Swaps at the interface of an antibody Fv and a DUF2577 protein

The binder, an antibody Fv, covers a patch of loops and strands on a DUF2577 domain-containing protein from Brevibacillus. This surface is rich in aspartate, with aromatic and aliphatic side chains among the charges.

Target: MTERLEGSGVSQLYQVIKRVGRNDFDKFELATVTSPPPELRIRVDNWPIDLDHTDIIVAEHLTRHTRIVTIRHEEMAERDLGDKIVQDGLDTDDMVPGNPITEYTHSYVEQTFEDVLKPGDRVIVASMNDGQTYVILDRAVTYR

Starting design: VH: QITLKESGPTLVKPTQTLTLTCTVSGFSLTSYAVHWIRQPPGKALEWLGVISKSGSAGYNAAFMSRLTITKDNSKNQVVLTMNNMDPVDTATYYCARLILNLRSFDYWGQGTLVTVSS VL: DIQMTQSPSSLSASVGDRVTITCKASQDIDNNLAWYQQKPGKAPKLLIYDASNRYTGVPDRFSGSGYGTDFTFTISSLQPEDIATYFCQQHGSESFTFGQGTKLEIK

This is the structural model for those sequences.
């Protein structure tokens, strides 16, 4: 918010209220993929022209990409070797080696995401500030 | 200093092929699509077609059988070719630049009148 | 194709008058409409996009409104330099189509 306000205090307050209440949002639109990457093409609903790969930036998660992750995962299982305890005044060796694994961690796992845009996919798009570039933000699903 | 200028013949005989060139300045053909639009005398403007930033062409279905649009990015030129001209094709021919997100034409050439007659 | 019917086809008005021109689309185009000014012998100029938004550098006296099929272009106080033909353009369908234009003259 860099515009300069002018006038009396009441006038400046009024101008702030108008500016804050102004609806100047980019419009989100829906489109259909008509050609897969790398020669990606989409048709925005009700447009007279297609957008091709030179008109489009794709959010990376919709492309083939790789992430380095740590996978942490808990598996709970009752200990079948160490929890057989006889307790009616009889003492037995109730301990067996090898408790069930309750948790494990895989560090620095490389995950590759292969689910790229395909013809027929529905996508959400919005324009960039230059008015000449559109961003594909995500896939869209409509429930019936 | 954005300009577009149409050039080519002003008189064409029926059945001949029209070739018009739009020369642009102040912007790149890799950054803006350029469209061809014509206006028959006393009638509404008619959209003919487009050459996209990538060089793909699109055409109005009414004209697509006889219309070809190409470009040369290095020469800043867009070329319209229209086959089998008829007297009804007499019109002022414009090239225009599209602002993509507005789907509106911000800069137009001054136009060139093409008369089709024997 | 969507047909655009523009009215009136011509109009005479005095300096300072409020001028109104309409375009009607043959089917719903939401707000996908632009208005252009074309002075004699000159290239068209974009005035209004998306039915109601003034393009950069366009004076405040020019305005537009409408949604769906009925659209209005207004000059709030006509100036001598506003002598021109005005036309609408739709972009809510498979191709661009234009109104036939309204020729505006000063009395």
């Amino acid at each position: 918010m860099t515009e300069r306000l002018e006038g009396s205090g009441v006038s400046q307050l009024y101008q702030v209220i108008k500016r804050v209440g102004r609806n100047d949002f980019d419009k989100f639109e829906l489109a259909t993929v008509t050609s897969p990457p790398p020669e990606l093409r989409i048709r925005v609903d009700n447009w007279p022209i297609d957008l091709d790969h030179t008109d489009i930036i794709v959010a990376e998660h919709l492309t083939r990409h790789t992430r380095i992750v740590t996978i942490r995962h808990e598996e709970m299982a009752e200990r079948d070797l160490g929890d057989k305890i006889v307790q009616d005044g009889l003492d037995t060796d109730d301990m067996v080696p090898g408790n069930p694994i309750t948790e494990y961690t895989h560090s620095y796992v490389e995950q590759t995401f292969e689910d790229v845009l395909k013809p027929g996919d529905r996508v959400i798009v919005a324009s960039m500030n230059d008015g000449q570039t559109y961003v594909i933000l995500d896939r869209a699903v409509t429930y019936r | 200093q954005i300009t577009l200028k149409e050039s080519g013949p002003t008189l064409v005989k029926p059945t001949q092929t029209l070739t018009l060139t739009c020369t642009v300045s102040g912007f790149s053909l890799t950054s803006y699509a350029v469209h061809w639009i014509r206006q028959p005398p006393g009638k509404a403007l008619e959209w003919l077609g487009v050459i996209s930033k990538s060089g793909s062409a699109g055409y109005n279905a009414a004209f697509m059988s006889r219309l070809t649009i190409t470009k040369d990015n290095s020469k800043n030129q867009v070329v319209l070719t229209m086959n089998n001209m008829d007297p009804v094709d007499t019109a002022t021919y414009y090239c225009a630049r599209l602002i993509l997100n507005l789907r509106s034409f911000d800069y137009w050439g001054q136009g060139t009148l093409v008369t089709v007659s024997s | 194709d969507i047909q655009m019917t523009q009215s009136p086809s011509s109009l005479s008005a005095s300096v300072g008058d409020r001028v109104t021109i309409t375009c009607k689309a043959s089917q719903d185009i939401d707000n996908n409409l632009a208005w252009y000014q074309q002075k004699p012998g000159k290239a068209p100029k974009l005035l209004i996009y998306d039915a109601s938004n003034r393009y950069t550098g366009v004076p405040d006296r020019f305005s537009g409104s409408g949604y769906g099929t009925d659209f209005t272009f207004t000059i709030s106080s006509l100036q001598p330099e506003d002598i021109a033909t005005y036309f609408c353009q739709q972009h809510g369908s498979e191709s661009f189509t234009f109104g036939q234009g309204t020729k505006l003259e000063i009395k």

Numbering runs sequentially along each chain; binder residues are marked VH or VL, and unmarked residues belong to the target. All structures and outcomes here are computed predictions, untested by experiment.

At the start, the third VH loop rests on Trp47 and the stretch from Gly131 to Tyr134. The second VH loop meets Asp52 and Asp55, and the third VL loop lies against Asn46 and Pro48.

1. With VH Ile99Thr/Leu100His included, the binder is predicted to underperform the starting design. VH Leu100 nestles against Trp47, Leu51 and Tyr134, whereas VH Ile99 only grazes the target. Histidine may be too polar for that greasy site, though the variant has no reliable pose to show it.

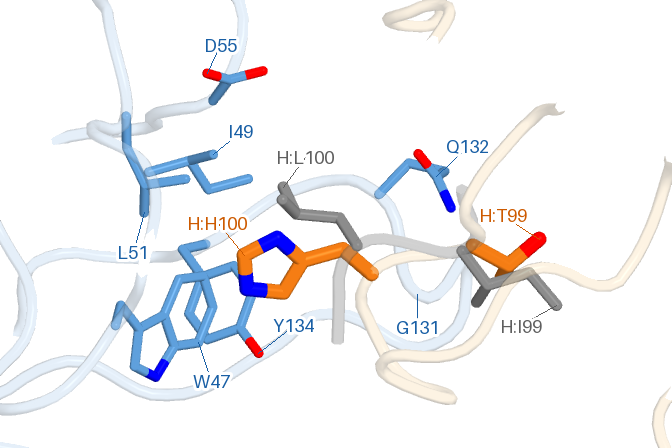
VH Ile99Thr/Leu100His on the earlier pose near Trp47, Leu51 and Tyr134, with old side chains gray, new ones orange and target residues blue. These views use one predicted model apiece and draw its polar contacts as dashes; the text follows the consensus of the predictions, so the two can differ.

2. In brief, the prediction for VH Leu98Lys/VL Ser93Thr is much worse. VH Leu98 brushes Ile49 and Gln132, and VL Ser93 bonds backbone to backbone with Asn46. Threonine could in principle keep that bond, and with the variant's placement uncertain, the contacts leave the loss unexplained.

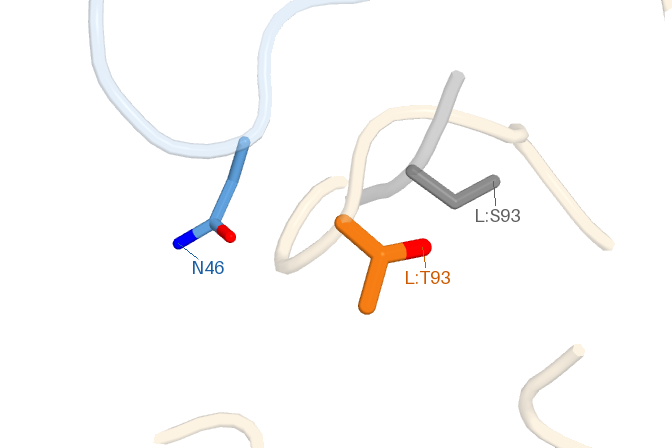
VL Ser93Thr beside target Asn46.

3. The modelled complex bearing VH Asn101Ser/Arg103Gly is likely looser than the starting one. Serine keeps the backbone hydrogen bond to Gly131 but loses Tyr134, while glycine gives up the salt bridge to Glu29 and most contact with Trp47. Gains elsewhere, including a salt bridge from VL Asp50 to Lys27, apparently fall short.

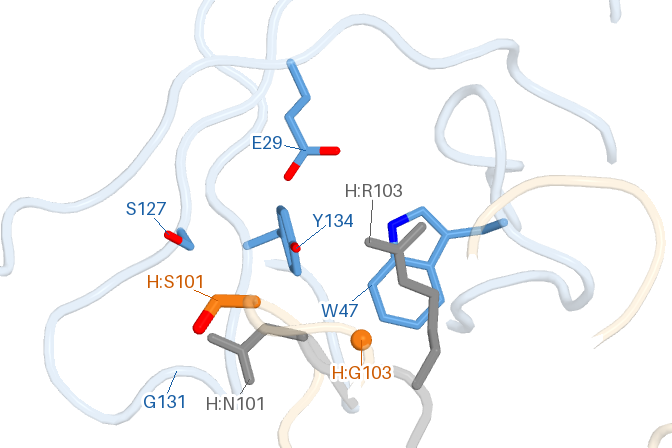
VH Asn101Ser/Arg103Gly with target Glu29, Trp47, Gly131 and Tyr134.

4. Upon VH Arg103Trp/VL Phe96Ile, the complex is expected to form far less readily. No dependable pose emerges. Tryptophan cannot replace the charge pairing with Glu29, and isoleucine removes the ring lying against Pro48, so either swap could be responsible.

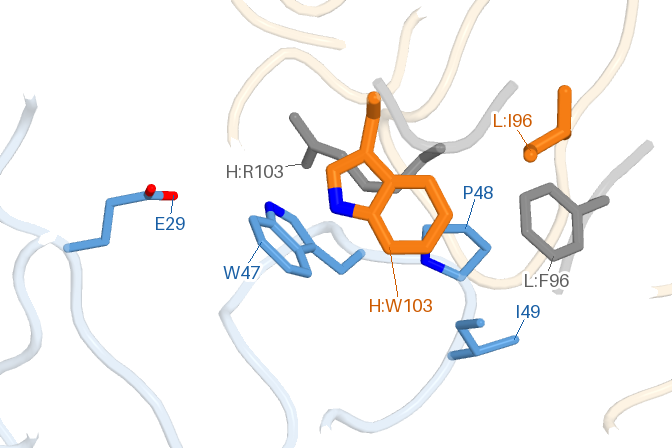
VH Arg103Trp/VL Phe96Ile with target Glu29, Trp47 and Pro48.

5. As long as it carries VH Tyr32Gln/Lys53Trp, the binder is predicted to fall far behind the start. VH Tyr32 leans on Gln132, while VH Lys53 pairs with Asp55 and bonds to the Gln132 backbone. The new contacts are unresolved, but a bulky neutral ring seems a poor partner for this acidic spot.

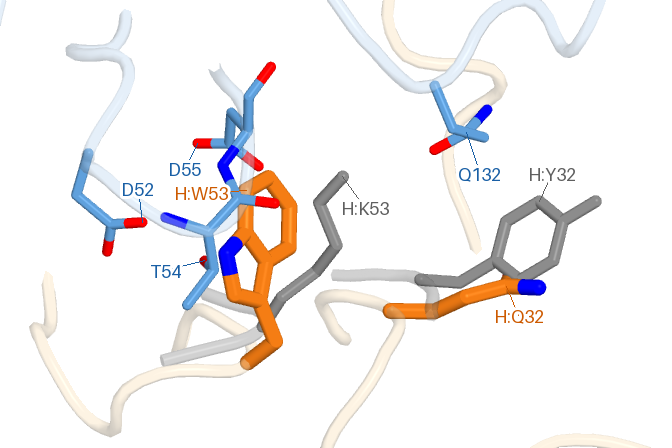
VH Tyr32Gln/Lys53Trp on the earlier pose, near target Asp55 and Gln132.

6. The short verdict on VH Ser54Asn/VL Ser93Leu, as computed, is much worse. The VH serine hydrogen-bonds to Asp52, and the VL serine holds Asn46 through its backbone. Larger side chains might crowd these close approaches, although the variant cannot be placed with confidence.

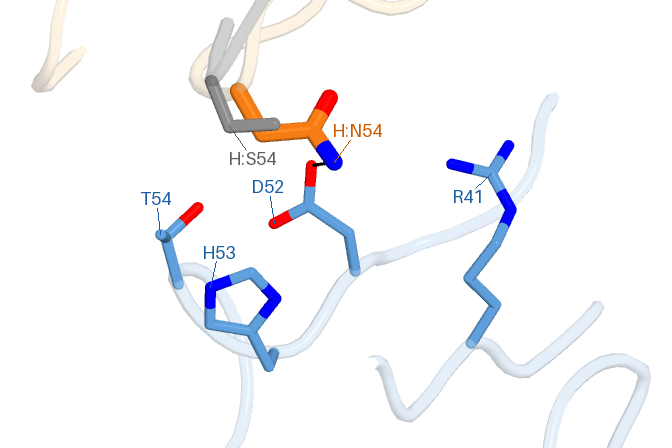
VH Ser54Asn near target Asp52 and Thr54.

7. With VH Tyr32Asp/VH Arg103Phe/VL Ser95Trp, the predicted complex is likely much looser than the starting one. Its geometry is uncertain. The swaps remove a ring from Gln132, take away the partner of Glu29 and add bulk beside Pro48. They also make the binder more negative, plausibly a liability against an acidic surface.

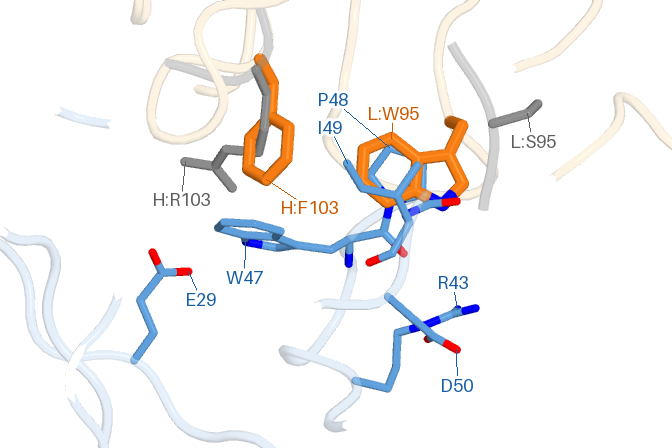
VH Arg103Phe/VL Ser95Trp on the earlier pose, near target Glu29, Trp47 and Pro48.

8. After VH Leu100Tyr/VH Asn101His/VL Glu94Leu, the complex is predicted to form less readily. Both original VH residues hydrogen-bond to the Gly131 backbone and touch Tyr134, while VL Glu94 is peripheral. Rings may fit this snug turn poorly, but no settled pose confirms it.

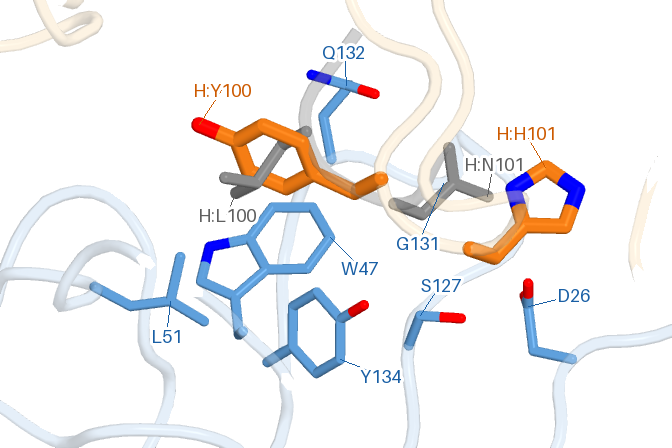
VH Leu100Tyr/Asn101His with target Trp47, Gly131 and Tyr134.

9. A binder that includes VH Ile99Ser/Asn101Thr is expected to trail the start. Threonine still touches Gly131 but loses the backbone bond to it and the packing against Tyr134, and serine finds no lasting partner. A new contact between VL His91 and Trp47 does not seem to compensate.

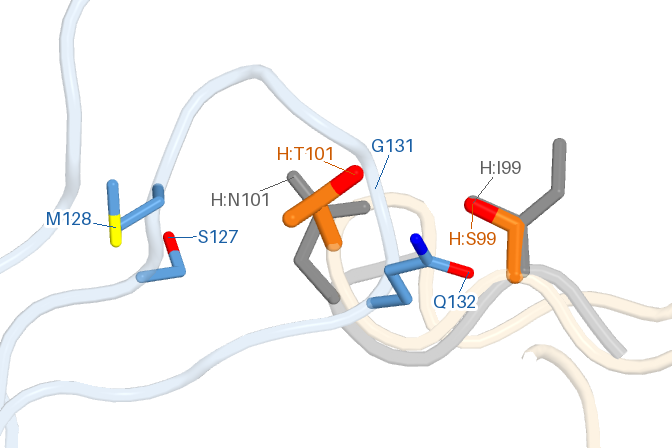
VH Ile99Ser/Asn101Thr near target Gly131 and Gln132, with the old binder laid onto the new pose.

10. In a word, the prediction for VH Ser31Gly/VL Glu94Ala is neutral. Before and after, the VH position only skims Gln132, and the VL position Trp47 and Pro48, so there is probably little to lose. The start remains the best design so far.

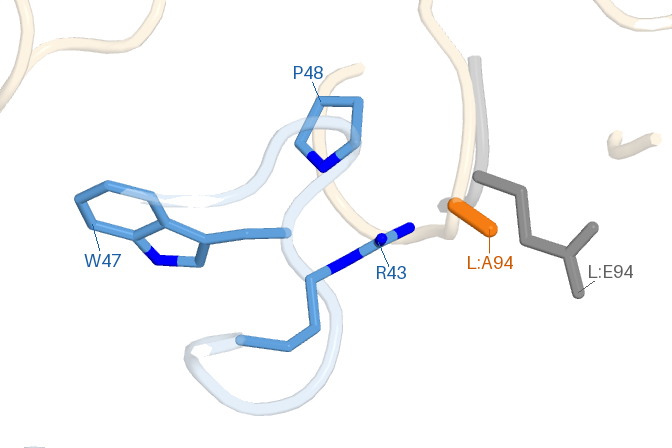
VL Glu94Ala near target Arg43, Trp47 and Pro48.

11. The complex modelled with VH Arg103Tyr/VL Gly92Arg/VL Glu94Ile is likely far looser than with the best design so far. Once more an aromatic replaces the partner of Glu29, and no trustworthy pose results. Arginine in place of the tiny VL Gly92, next to Asn46, may add crowding.

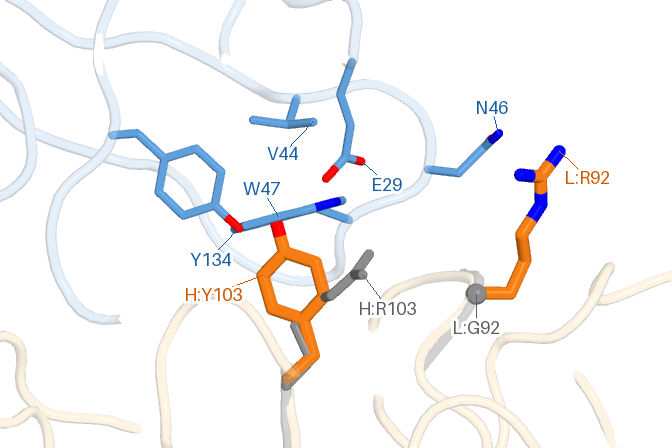
VH Arg103Tyr/VL Gly92Arg on the earlier pose, near target Glu29, Asn46 and Trp47.

12. Upon VH Ala33Tyr/VL Phe96Trp, the complex is predicted to form more readily. Where alanine makes no stable contact, tyrosine reaches Trp47 and Ile49 and hydrogen-bonds to Asp55. Tryptophan keeps Pro48, adds Trp47 and bonds to the Asn46 backbone. Each ring offers a broad face and a polar group, which seems to suit this mixed surface, though their contributions cannot be separated. Elsewhere, VH Asn101 gains Ser127 and VH Leu100 loses Leu51. Both swaps are carried forward.

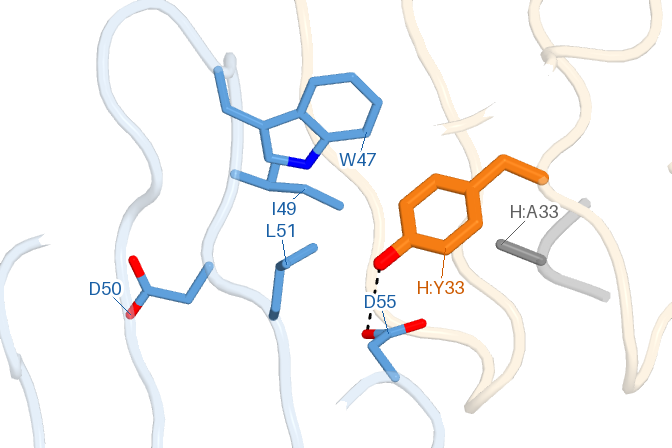
VH Ala33Tyr with target Trp47, Ile49 and Asp55.

13. With VH Ser52Trp/VH Ser56Leu/VL Asn53Lys included, the binder is expected to fall well short of the best design so far. The serines lightly touch Ile49, and the asparagine Asn23. The variant's pose is undetermined, but light contact evidently need not mean spare room for large side chains.

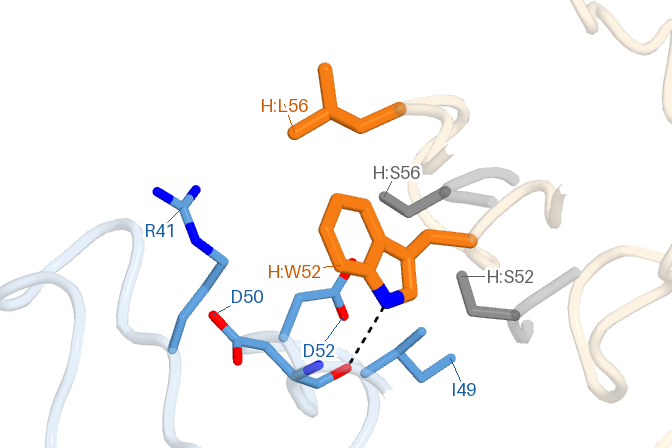
VH Ser52Trp/Ser56Leu near target Ile49 and Asp52.

14. Summed up in a word, the forecast for VH Ala57Thr/VH Leu98Asp/VL Ser95Arg is better. VH Asp98 trades the leucine's packing against Trp47 for a backbone hydrogen bond with Gln132. Along the same loop, VH Leu100 regains Leu51, VH Asn101 meets Lys27 and VH Arg103 bonds to Tyr134. VH Thr57 only grazes Ile49 and VL Arg95 has no steady partner, so a reseated loop may explain the gain, though no swap is isolated. All three are carried forward.

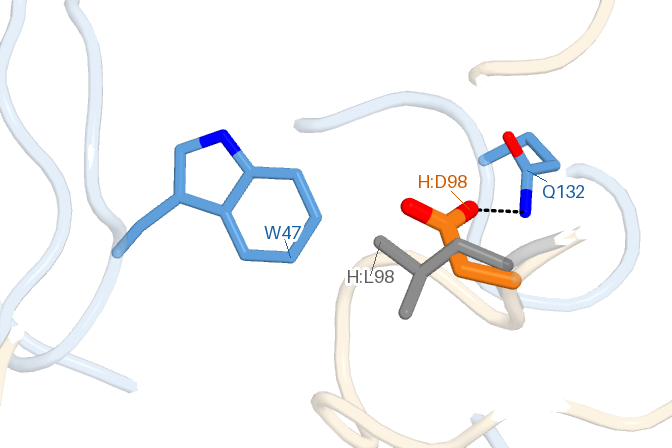
VH Leu98Asp with target Trp47 and Gln132.

15. The computed complex bearing VH Ser56Gly/Leu100Ile/Asn101Pro is likely much looser than with the best design so far. Isoleucine loses Leu51, and neither it nor proline keeps the backbone bonding to Gly131. Proline, lacking both a backbone NH and a polar side chain, also drops the bonds to Phe25, Lys27 and Ser127. Glycine sheds only faint contacts, so disruption of the third VH loop is the likelier cause.

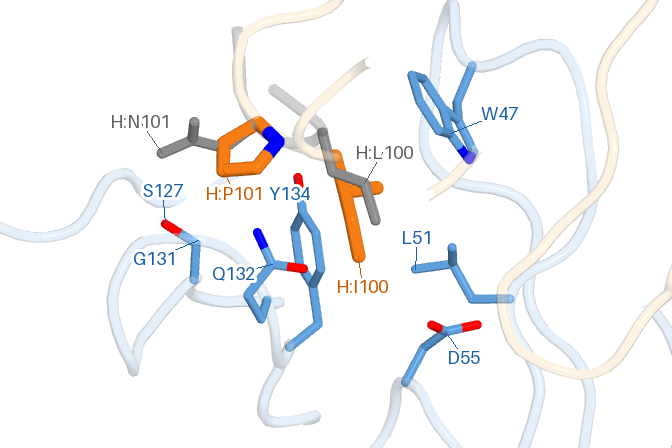
VH Leu100Ile/Asn101Pro near target Leu51, Ser127 and Gly131, with the old binder laid onto the new pose.

16. After VH Val50Asp/Ser52Leu/Thr57Asp, the complex is expected to form far less readily. VH Val50 sits against Ile49, which the other two positions just reach. No clear pose is found, but new carboxylates beside a hydrophobic residue, close to Asp50 and Asp52, probably bring desolvation costs and repulsion.

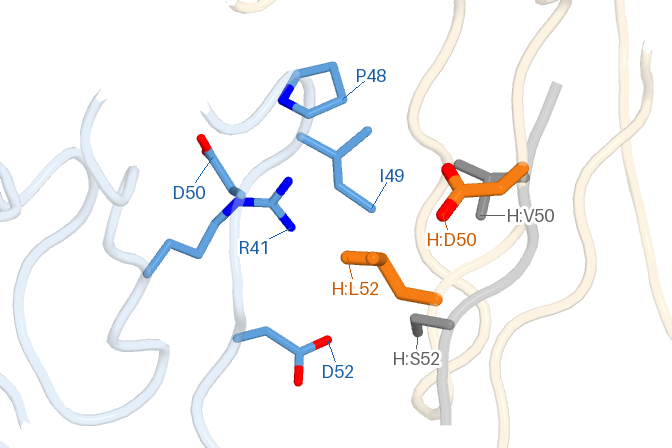
VH Val50Asp/Ser52Leu near target Ile49, Asp50 and Asp52.

The best design overall is variant 14, which carries VH Ala33Tyr/Ala57Thr/Leu98Asp and VL Ser95Arg/Phe96Trp. It is predicted to bind far better than the start, with moderate confidence in its modelled interface.

Final design: VH: QITLKESGPTLVKPTQTLTLTCTVSGFSLTSYYVHWIRQPPGKALEWLGVISKSGSTGYNAAFMSRLTITKDNSKNQVVLTMNNMDPVDTATYYCARDILNLRSFDYWGQGTLVTVSS VL: DIQMTQSPSSLSASVGDRVTITCKASQDIDNNLAWYQQKPGKAPKLLIYDASNRYTGVPDRFSGSGYGTDFTFTISSLQPEDIATYFCQQHGSERWTFGQGTKLEIK

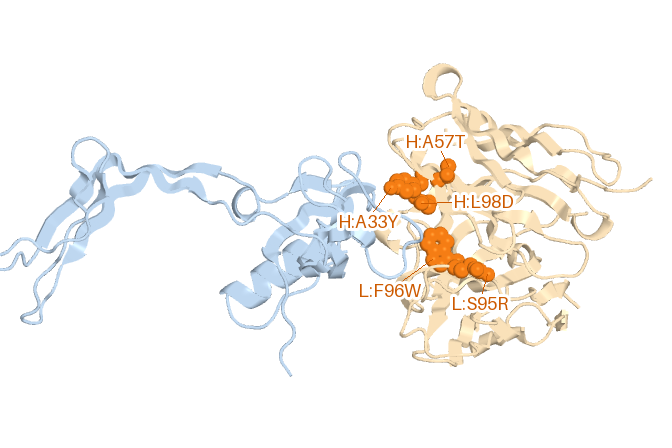
The whole final complex, with the target pale blue, the binder pale orange and side chains that differ from the start as orange spheres.

The predictions favor a binder that surrounds Trp47, Pro48 and Ile49 with hydrophobic side chains: hydrogen-bonding aromatics at VH 33 and VL 96, leucine at VH 100 and valine at VH 50. They favor asparagine at VH 101, in a loop whose backbone can pair with Gly131, and they accommodate aspartate at VH 98. The target's acids are best met by VH Lys53 at Asp55, VH Arg103 at Glu29 and a small hydroxyl from VH Ser54 at Asp52. Since the swaps come in groups, each preference is an inference. On that footing, the things to avoid are losing those positive charges, placing rings or beta-branched residues at VH 100 and 101, and crowding Ile49 with bulk at VH 52 and 56 or acids at VH 50 and 57.